Client: The target is a BON domain-containing protein from Acetobacteraceae.

Target sequence: MTSLRARDVMTREVATVQPETPVAAIARMFADRGISAVSVTDAAGALLGIVTESDLIRRLADEDEQPSGWLSRLFDHSVARADRYARSHGIKASEIMTERVITASPGDSAAHVARLMENHRIRRVPITEDGKLLGVVTRSDLVRTLVSREEPQADNLTDEQIHRAVMAAMQREPWADTIHTAIHVQDGVVEFYGFTRSEAVSRALYVLAENVPGVKRVVDRTSHRIRWEPA

Starting minibinder sequence: MTKEEIEEMIKKVKKQIKMLKNLRKEYKKKLKEFVKAGLADSDKAGFALRQYLRISIHIGRLKEMLEELKEMRQ

The two are predicted to dock like this:
Amino acid sequence: MTSLRARDVMTREVATVQPETPVAAIARMFADRGISAVSVTDAAGALLGIVTESDLIRRLADEDEQPSGWLSRLFDHSVARADRYARSHGIKASEIMTERVITASPGDSAAHVARLMENHRIRRVPITEDGKLLGVVTRSDLVRTLVSREEPQADNLTDEQIHRAVMAAMQREPWADTIHTAIHVQDGVVEFYGFTRSEAVSRALYVLAENVPGVKRVVDRTSHRIRWEPA
Amino acid sequence: MTKEEIEEMIKKVKKQIKMLKNLRKEYKKKLKEFVKAGLADSDKAGFALRQYLRISIHIGRLKEMLEELKEMRQ
């Protein structure tokens, strides 16, 4: 039985950014895509480093010792102002990235990659050849390859899975506004914040969320917009 | 919108911002605890960060709404 190689299991479409990319843009990628890391590459595709959620977590936790609390302040302004502020004053990917990245070669066995993840307590391993990023192996890639069993049923959903399912359900409905209505999930409880066009829309969101598998309870904290159409 | 409607909307937007800032503060507390426990790389810490960031983005959107309403008041 021929063992599988990293190239056989890796995800080839990797989230990447440039070294000059503002950290605020990376934070938006984490929030919007639900991803936990981005690879930093140069124009030739060479892997320079990675930026992880844990990098941002440590900086947020340590902000009381930082002169300005710059990361939490990135979002204290309007979205347009935050983008301009980040480009002119913000920290870039190259300034916070981890440069000593644990990597593997495309010819390495999947078992070797799994051992790297366990030994270094990491959730993904970039696959490189001659310094160039070819792909990434994640825990999901390995589980899919090494375990042929189906995933557990809906009653095992995490809060992140519930959040994604509610967001997906809202995106399928033309009356649902994912821009001005915020979703919060904790312990299977879905809370809605922000604005809806009417009480009827808020009631529809309540029912929509109740029908998502794994949701234990829904709380509506929305306010209603008076006939105003923000851009 | 009348001036009275604009002022009512400003109050509603400020209320939503306040509620979301309180919620975000709770997530920052959780993130500090994950770091102290050596669990910054855990799945739960990652989710807490994403919640913190999502709340932050929505606060920014609400602040845009507030700026628009204040301009309409003039």

Consultant: All the structures and binding outcomes we discuss are computed predictions, not measurements.

Client: What happens when binder His58 is mutated to Gln?

Consultant: The variant scores level with the starting design, which remains the parent sequence. On the binder's second helix, His58 hydrogen-bonds to the backbone of target Ile179 and rests against Ala182. Gln bonds to the backbone of target His180 instead and lies along His180, Thr181 and Ala182, while binder Gln51 loses its hydrogen bond to target Val185. It looks like an even trade.

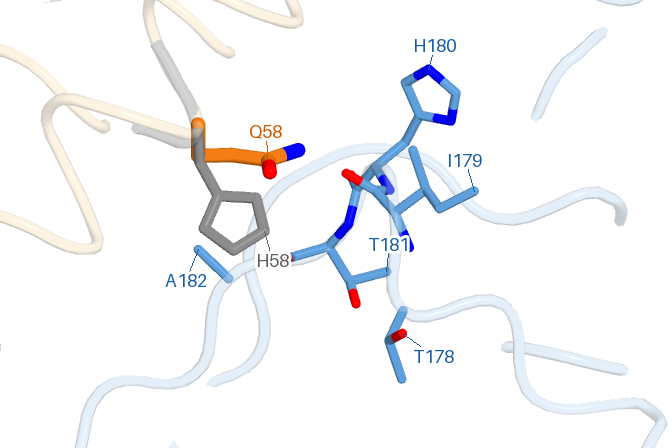
Binder His58 to Gln, with the old side chain gray, the new one orange, and target residues Thr178 through Ala182 blue. The close-ups each come from a single predicted structure, whose polar contacts are dashed; a bond that most other predictions lack is treated as absent in the text.

Client: How about Met65 to Val, farther along that helix?

Consultant: It makes no real difference in silico, so Met stays. Met65 touches target Phe195 and Trp228, whereas the shorter Val reaches only Trp228. Other binder residues also cover Phe195, which may cushion the loss.

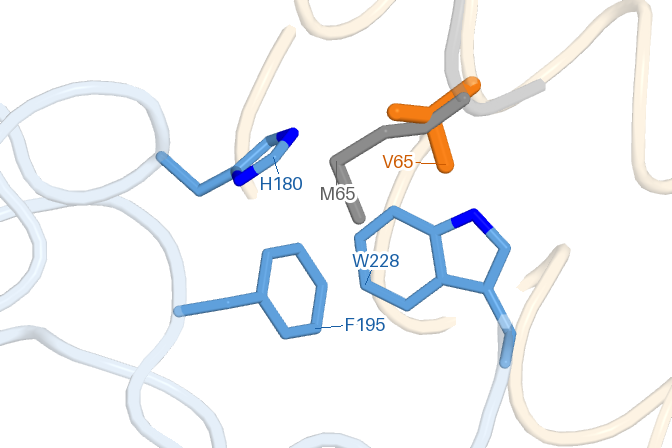
Binder Met65 to Val, beside target His180, Phe195 and Trp228.

Client: And Leu23 to Val, on the binder's first helix?

Consultant: This scores about the same as the parent sequence and is not kept. Leu23 sits against target His184 and Tyr193. Val gives up Tyr193 but holds on to His184, so a smaller nonpolar side chain seems tolerable here.

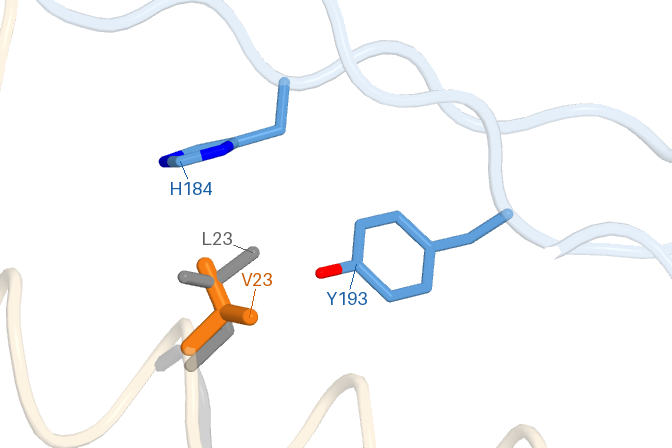
Binder Leu23 to Val, with target His184 and Tyr193.

Client: What does Leu53 to Ser do in the binder's second helix?

Consultant: It scores far below the parent sequence. Leu53 makes a nonpolar contact with target Ala27, in a helix. With Ser, the binder cannot be placed reliably on the target, so there are no new contacts to interpret. A small polar group plausibly leaves a hydrophobic spot unfilled.

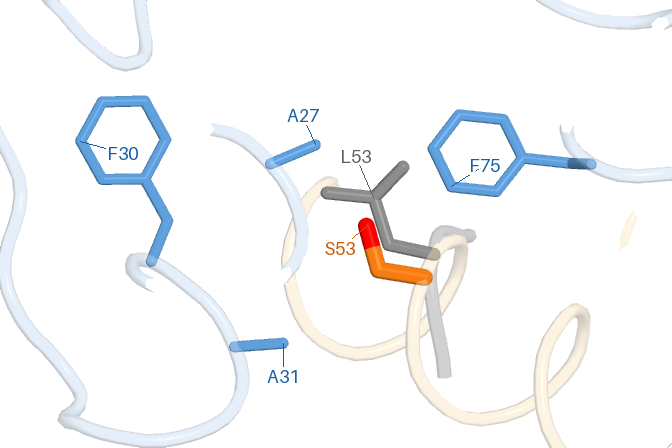
Binder Leu53 to Ser, near target Ala27, Phe30, Ala31 and Phe75.

Client: What about its neighbor, Arg54 to Asn?

Consultant: That variant underperforms in silico. Arg54 forms a salt bridge with target Glu160, hydrogen-bonds to the backbone of Ala31 and leans on Ala31 and His163. Asn merely grazes Ala31. It lacks the charge, and probably the length, to link these separate stretches of the target.

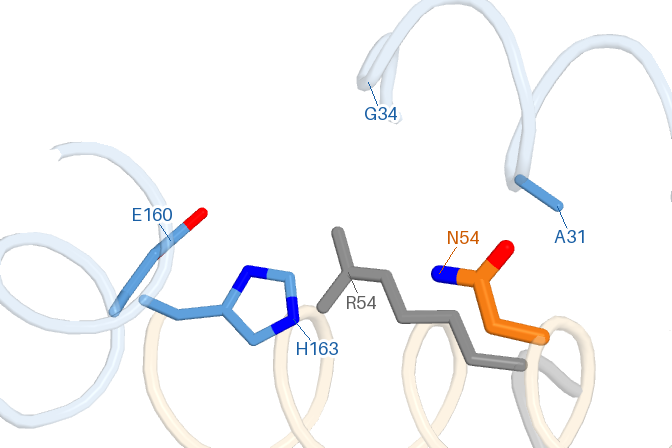
Binder Arg54 to Asn, among target Ala31, Glu160 and His163.

Client: How does binder Arg50 to Ala fare?

Consultant: It underperforms in silico by a wide margin. From the second helix, Arg50 lies against target Phe30, Gly34 and Glu53 and pairs its charge with Glu53 and Glu160. The Ala variant has no trustworthy modelled arrangement, but a methyl group could hardly replace that reach or charge.

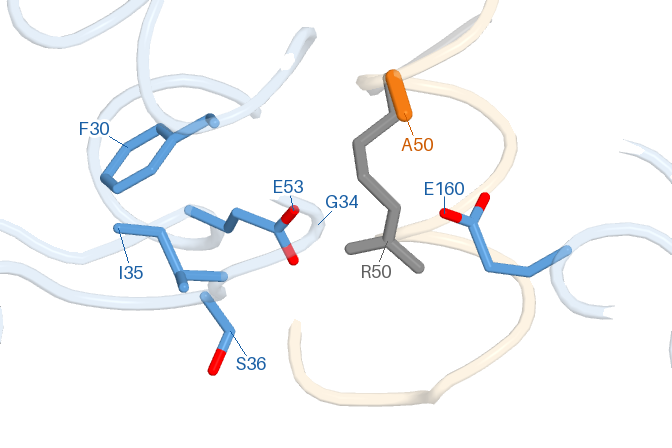
Binder Arg50 to Ala, with target Phe30, Gly34, Glu53 and Glu160.

Client: And Leu49 to Phe, just before it in the binder?

Consultant: This one scores above the parent sequence and takes its place. Leu49 meets Glu53, Leu56 and Ile57 on a target helix, and Phe keeps them all while extending to Leu60. The wider nonpolar coverage seems to outweigh a lost salt bridge between binder Lys28 and target Glu63.

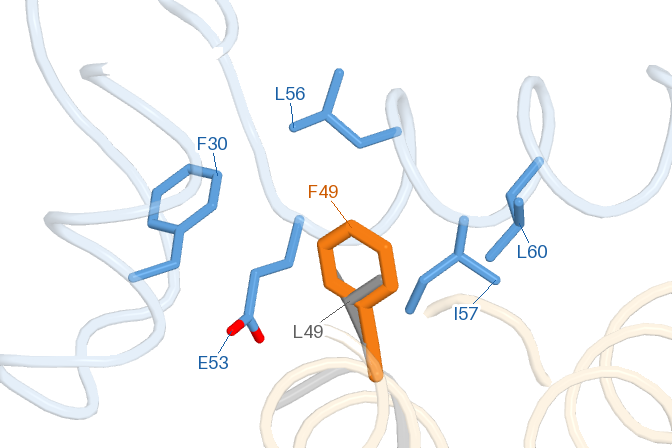
Binder Leu49 to Phe, beside target Glu53, Leu56, Ile57 and Leu60.

Client: With Phe49 in place, what comes of binder Leu62 to Phe?

Consultant: The variant outperforms the parent sequence in silico, so Phe62 is carried forward too. Leu at this second-helix position touches only target Phe195, while the ring also reaches His180 and Gly194, probably filling the space between those loops better. Polar contacts shift as well: binder Glu64 gains a hydrogen bond to target His77, and binder Lys63 replaces Arg24 as the salt-bridge partner of target Asp76.

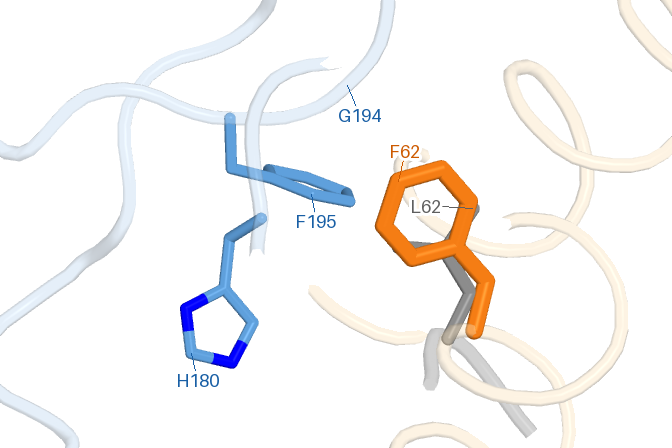
Binder Leu62 to Phe, with target His180, Gly194 and Phe195.

Client: What is the result for binder Arg50 to Met?

Consultant: Met scores far below the parent sequence. It settles against target Phe30, Ala31 and Gly34, but arginine's salt bridges to Glu53 and Glu160 are gone. Taken with the Ala variant, this suggests that a long side chain is not enough and that the positive charge matters.

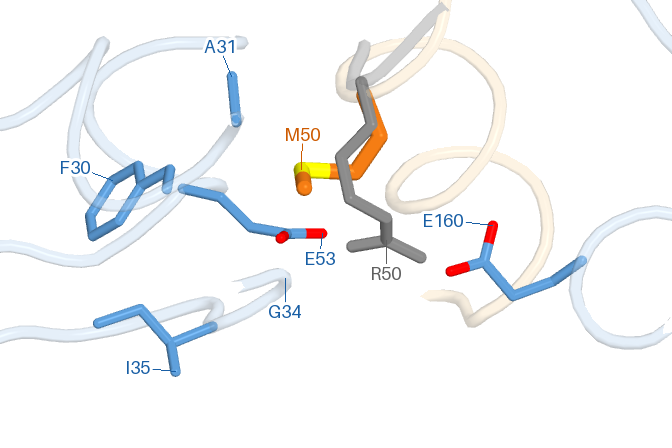
Binder Arg50 to Met, among target Phe30, Ala31, Gly34, Glu53 and Glu160.

Client: How about Glu68 to Met, toward the end of the binder's second helix?

Consultant: It underperforms in silico. Both side chains touch target Trp228, but Met drops the hydrogen bond that Glu makes to the backbone of target Ala231. Binder Met9 and Met65 also lose contact with target Trp228 and Pro230, respectively, hinting at a looser modelled fit around the target's tail.

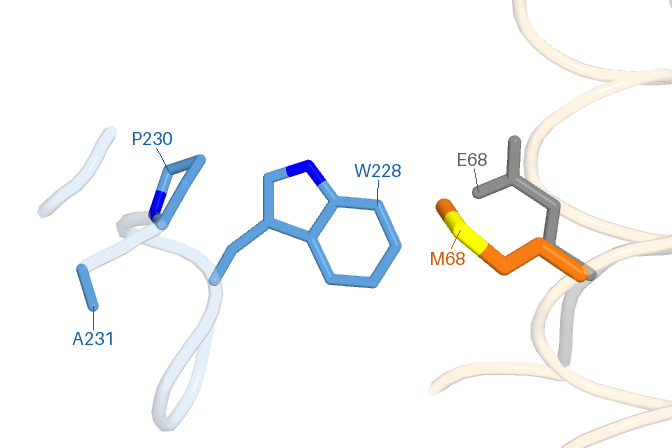
Binder Glu68 to Met, near target Trp228, Pro230 and Ala231.

Client: Back on the binder's first helix, what about Leu23 to Gln?

Consultant: The variant scores below the parent sequence. Gln stays against target Tyr193 and adds a hydrogen bond to it, but leaves His184, and binder Tyr27 loses its hold on that histidine too. Since Val kept the His184 contact and was tolerated, covering this target residue may matter more than bonding to Tyr193.

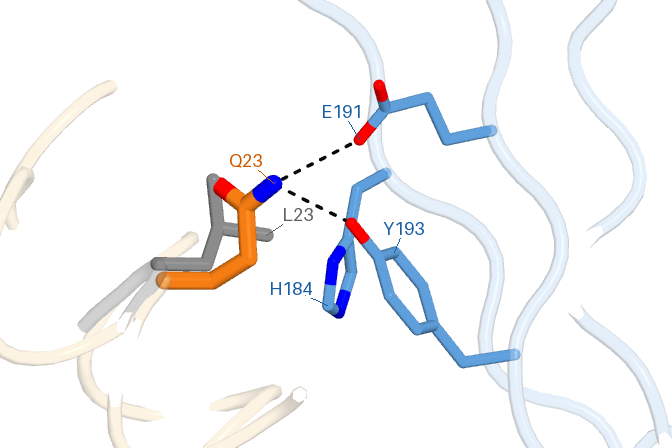
Binder Leu23 to Gln, with target His184, Glu191 and Tyr193.

Client: And binder Leu69 to Ile?

Consultant: The two are about even in silico, and Leu stays. Either side chain rests on target Trp228 from near the end of the second helix, so the exact branching appears unimportant.

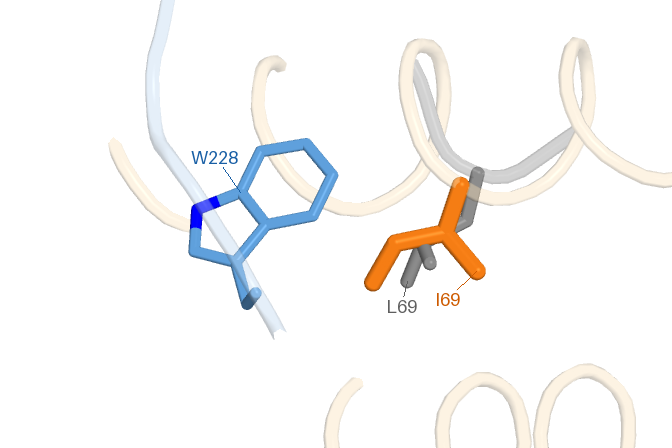
Binder Leu69 to Ile, beside target Trp228.

Client: What happens with binder Leu53 to Lys?

Consultant: It underperforms heavily in silico. Lys exchanges leucine's contact with target Ala27 for one with Phe75 and a salt bridge to target Glu53. Meanwhile, binder Arg50 no longer nestles against target Phe30, Gly34 and Glu53. The new charge may be disturbing an arginine that already uses the same acidic partner.

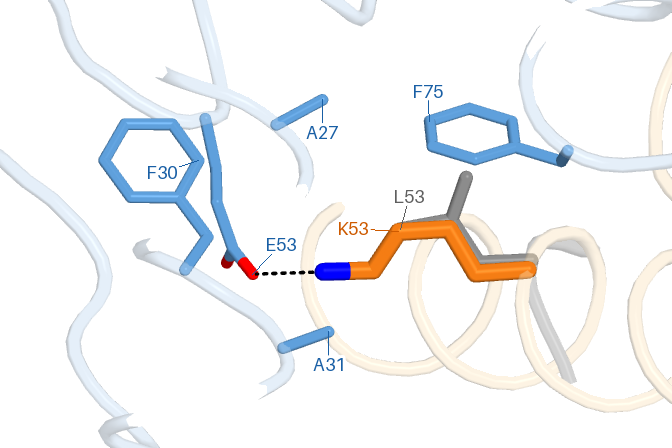
Binder Leu53 to Lys, among target Ala27, Phe30, Glu53 and Phe75.

Client: How does binder Phe62 to Tyr compare?

Consultant: Tyr scores below Phe. It keeps the contacts with target His180, Gly194 and Phe195 and adds a hydrogen bond to the His180 backbone. However, binder His58 loses its bond to target Thr178, and binder Glu64 parts from target His77. Accommodating the hydroxyl may cost more than its bond returns.

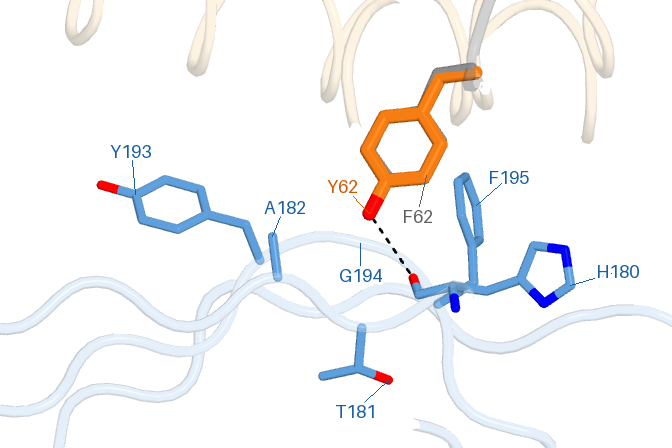
Binder Phe62 to Tyr, with target His180, Gly194 and Phe195.

Client: What about binder Leu53 to Pro?

Consultant: This mutation scores far below the parent sequence. Pro touches target Phe75 instead of Ala27, and contacts rearrange across the interface. Proline may distort the helix, but Ser and Lys also fare badly, so the shared cause is more likely the loss of leucine's nonpolar fit.

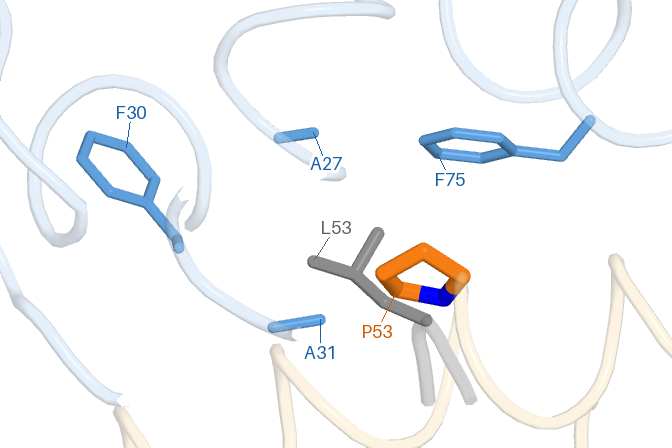
Binder Leu53 to Pro, near target Ala27, Phe30, Ala31 and Phe75.

Client: And Glu64 to Lys, on the same binder helix?

Consultant: The charge reversal underperforms in silico. Glu64 lies against target His77 and hydrogen-bonds to it, whereas Lys only brushes it. Target Arg84 is nearby, which may also make a positive side chain less suitable.

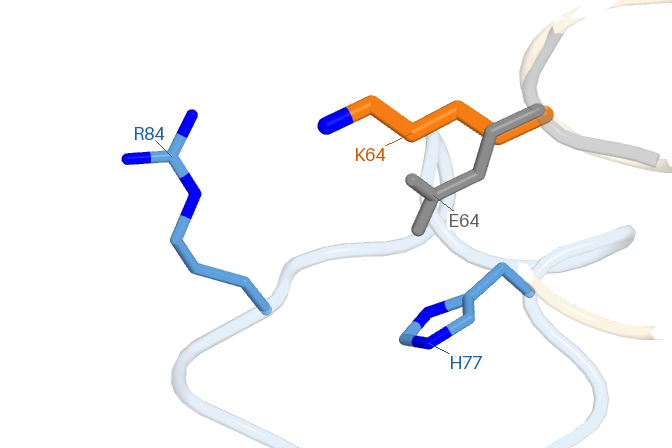
Binder Glu64 to Lys, with target His77 and Arg84.

Client: What does binder His58 to Phe do?

Consultant: It scores far above the parent sequence and is carried forward. Phe gives up histidine's hydrogen bonds to the backbone of target Thr178 and Ile179, and spreads across Ile179, His180, Thr181 and Ala182. Binder Arg50 also gains contact with target Ala31. Gln reached much of this stretch without benefit, although in an earlier parent sequence, so the broad nonpolar ring is probably what helps.

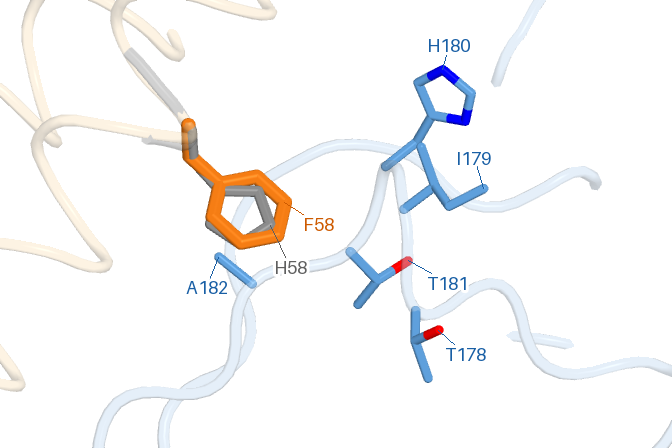
Binder His58 to Phe, alongside target Thr178 through Ala182.

Client: How about binder Ile57 to Lys, next door?

Consultant: That variant underperforms the new parent sequence in silico. Ile57 sits against target Arg28 and Phe75, and Lys abandons both for a salt bridge with target Asp32. The charge pair apparently does not repay the lost packing.

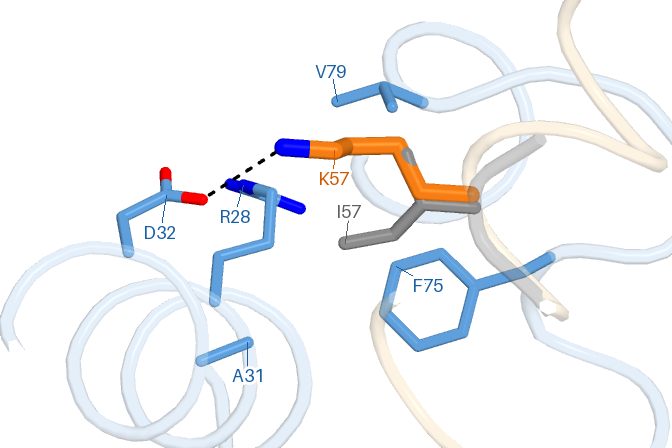
Binder Ile57 to Lys, among target Arg28, Asp32 and Phe75.

Client: Which design comes out best overall?

Consultant: The one combining Leu49 to Phe, Leu62 to Phe and His58 to Phe. It scores far above the starting design, and its interface is predicted with confidence.

Final sequence: MTKEEIEEMIKKVKKQIKMLKNLRKEYKKKLKEFVKAGLADSDKAGFAFRQYLRISIFIGRFKEMLEELKEMRQ

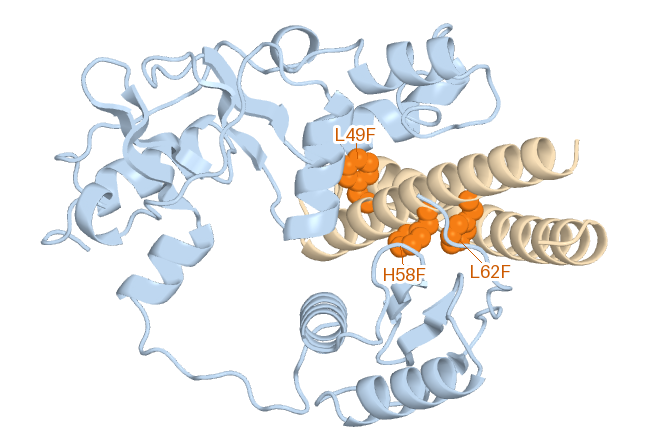
The whole final complex, with the target pale blue, the binder pale orange, and the changed binder side chains Phe49, Phe58 and Phe62 as orange spheres.

Client: So what does this target want from a binder?

Consultant: The predictions favor a second helix that presents large nonpolar side chains. Binder Phe49 covers the target helix from Glu53 to Leu60, Phe58 lies along target Ile179 to Ala182, and Phe62 meets target His180, Gly194 and Phe195. Between them, binder Leu53 is best kept against target Ala27, and binder Ile57 against target Arg28 and Phe75.

They also favor specific charged residues, above all binder Arg50, paired with target Glu53 and Glu160. Binder Arg54 near target Ala31 and His163, Glu64 near target His77 and Arg84, and Glu68 at the target's tail each score above the replacement tried. There is more freedom at binder positions 23, 65 and 69, where another nonpolar side chain that still touches target His184 or Trp228 is tolerated.

They argue against shortening or neutralizing the arginines, reversing the charge at binder position 64, or putting Ser, Lys or Pro at binder position 53. They also discourage making a nonpolar contact polar for the sake of a new bond: binder Gln23, Lys53, Lys57 and Tyr62 each gain a hydrogen bond or salt bridge, yet all underperform in silico.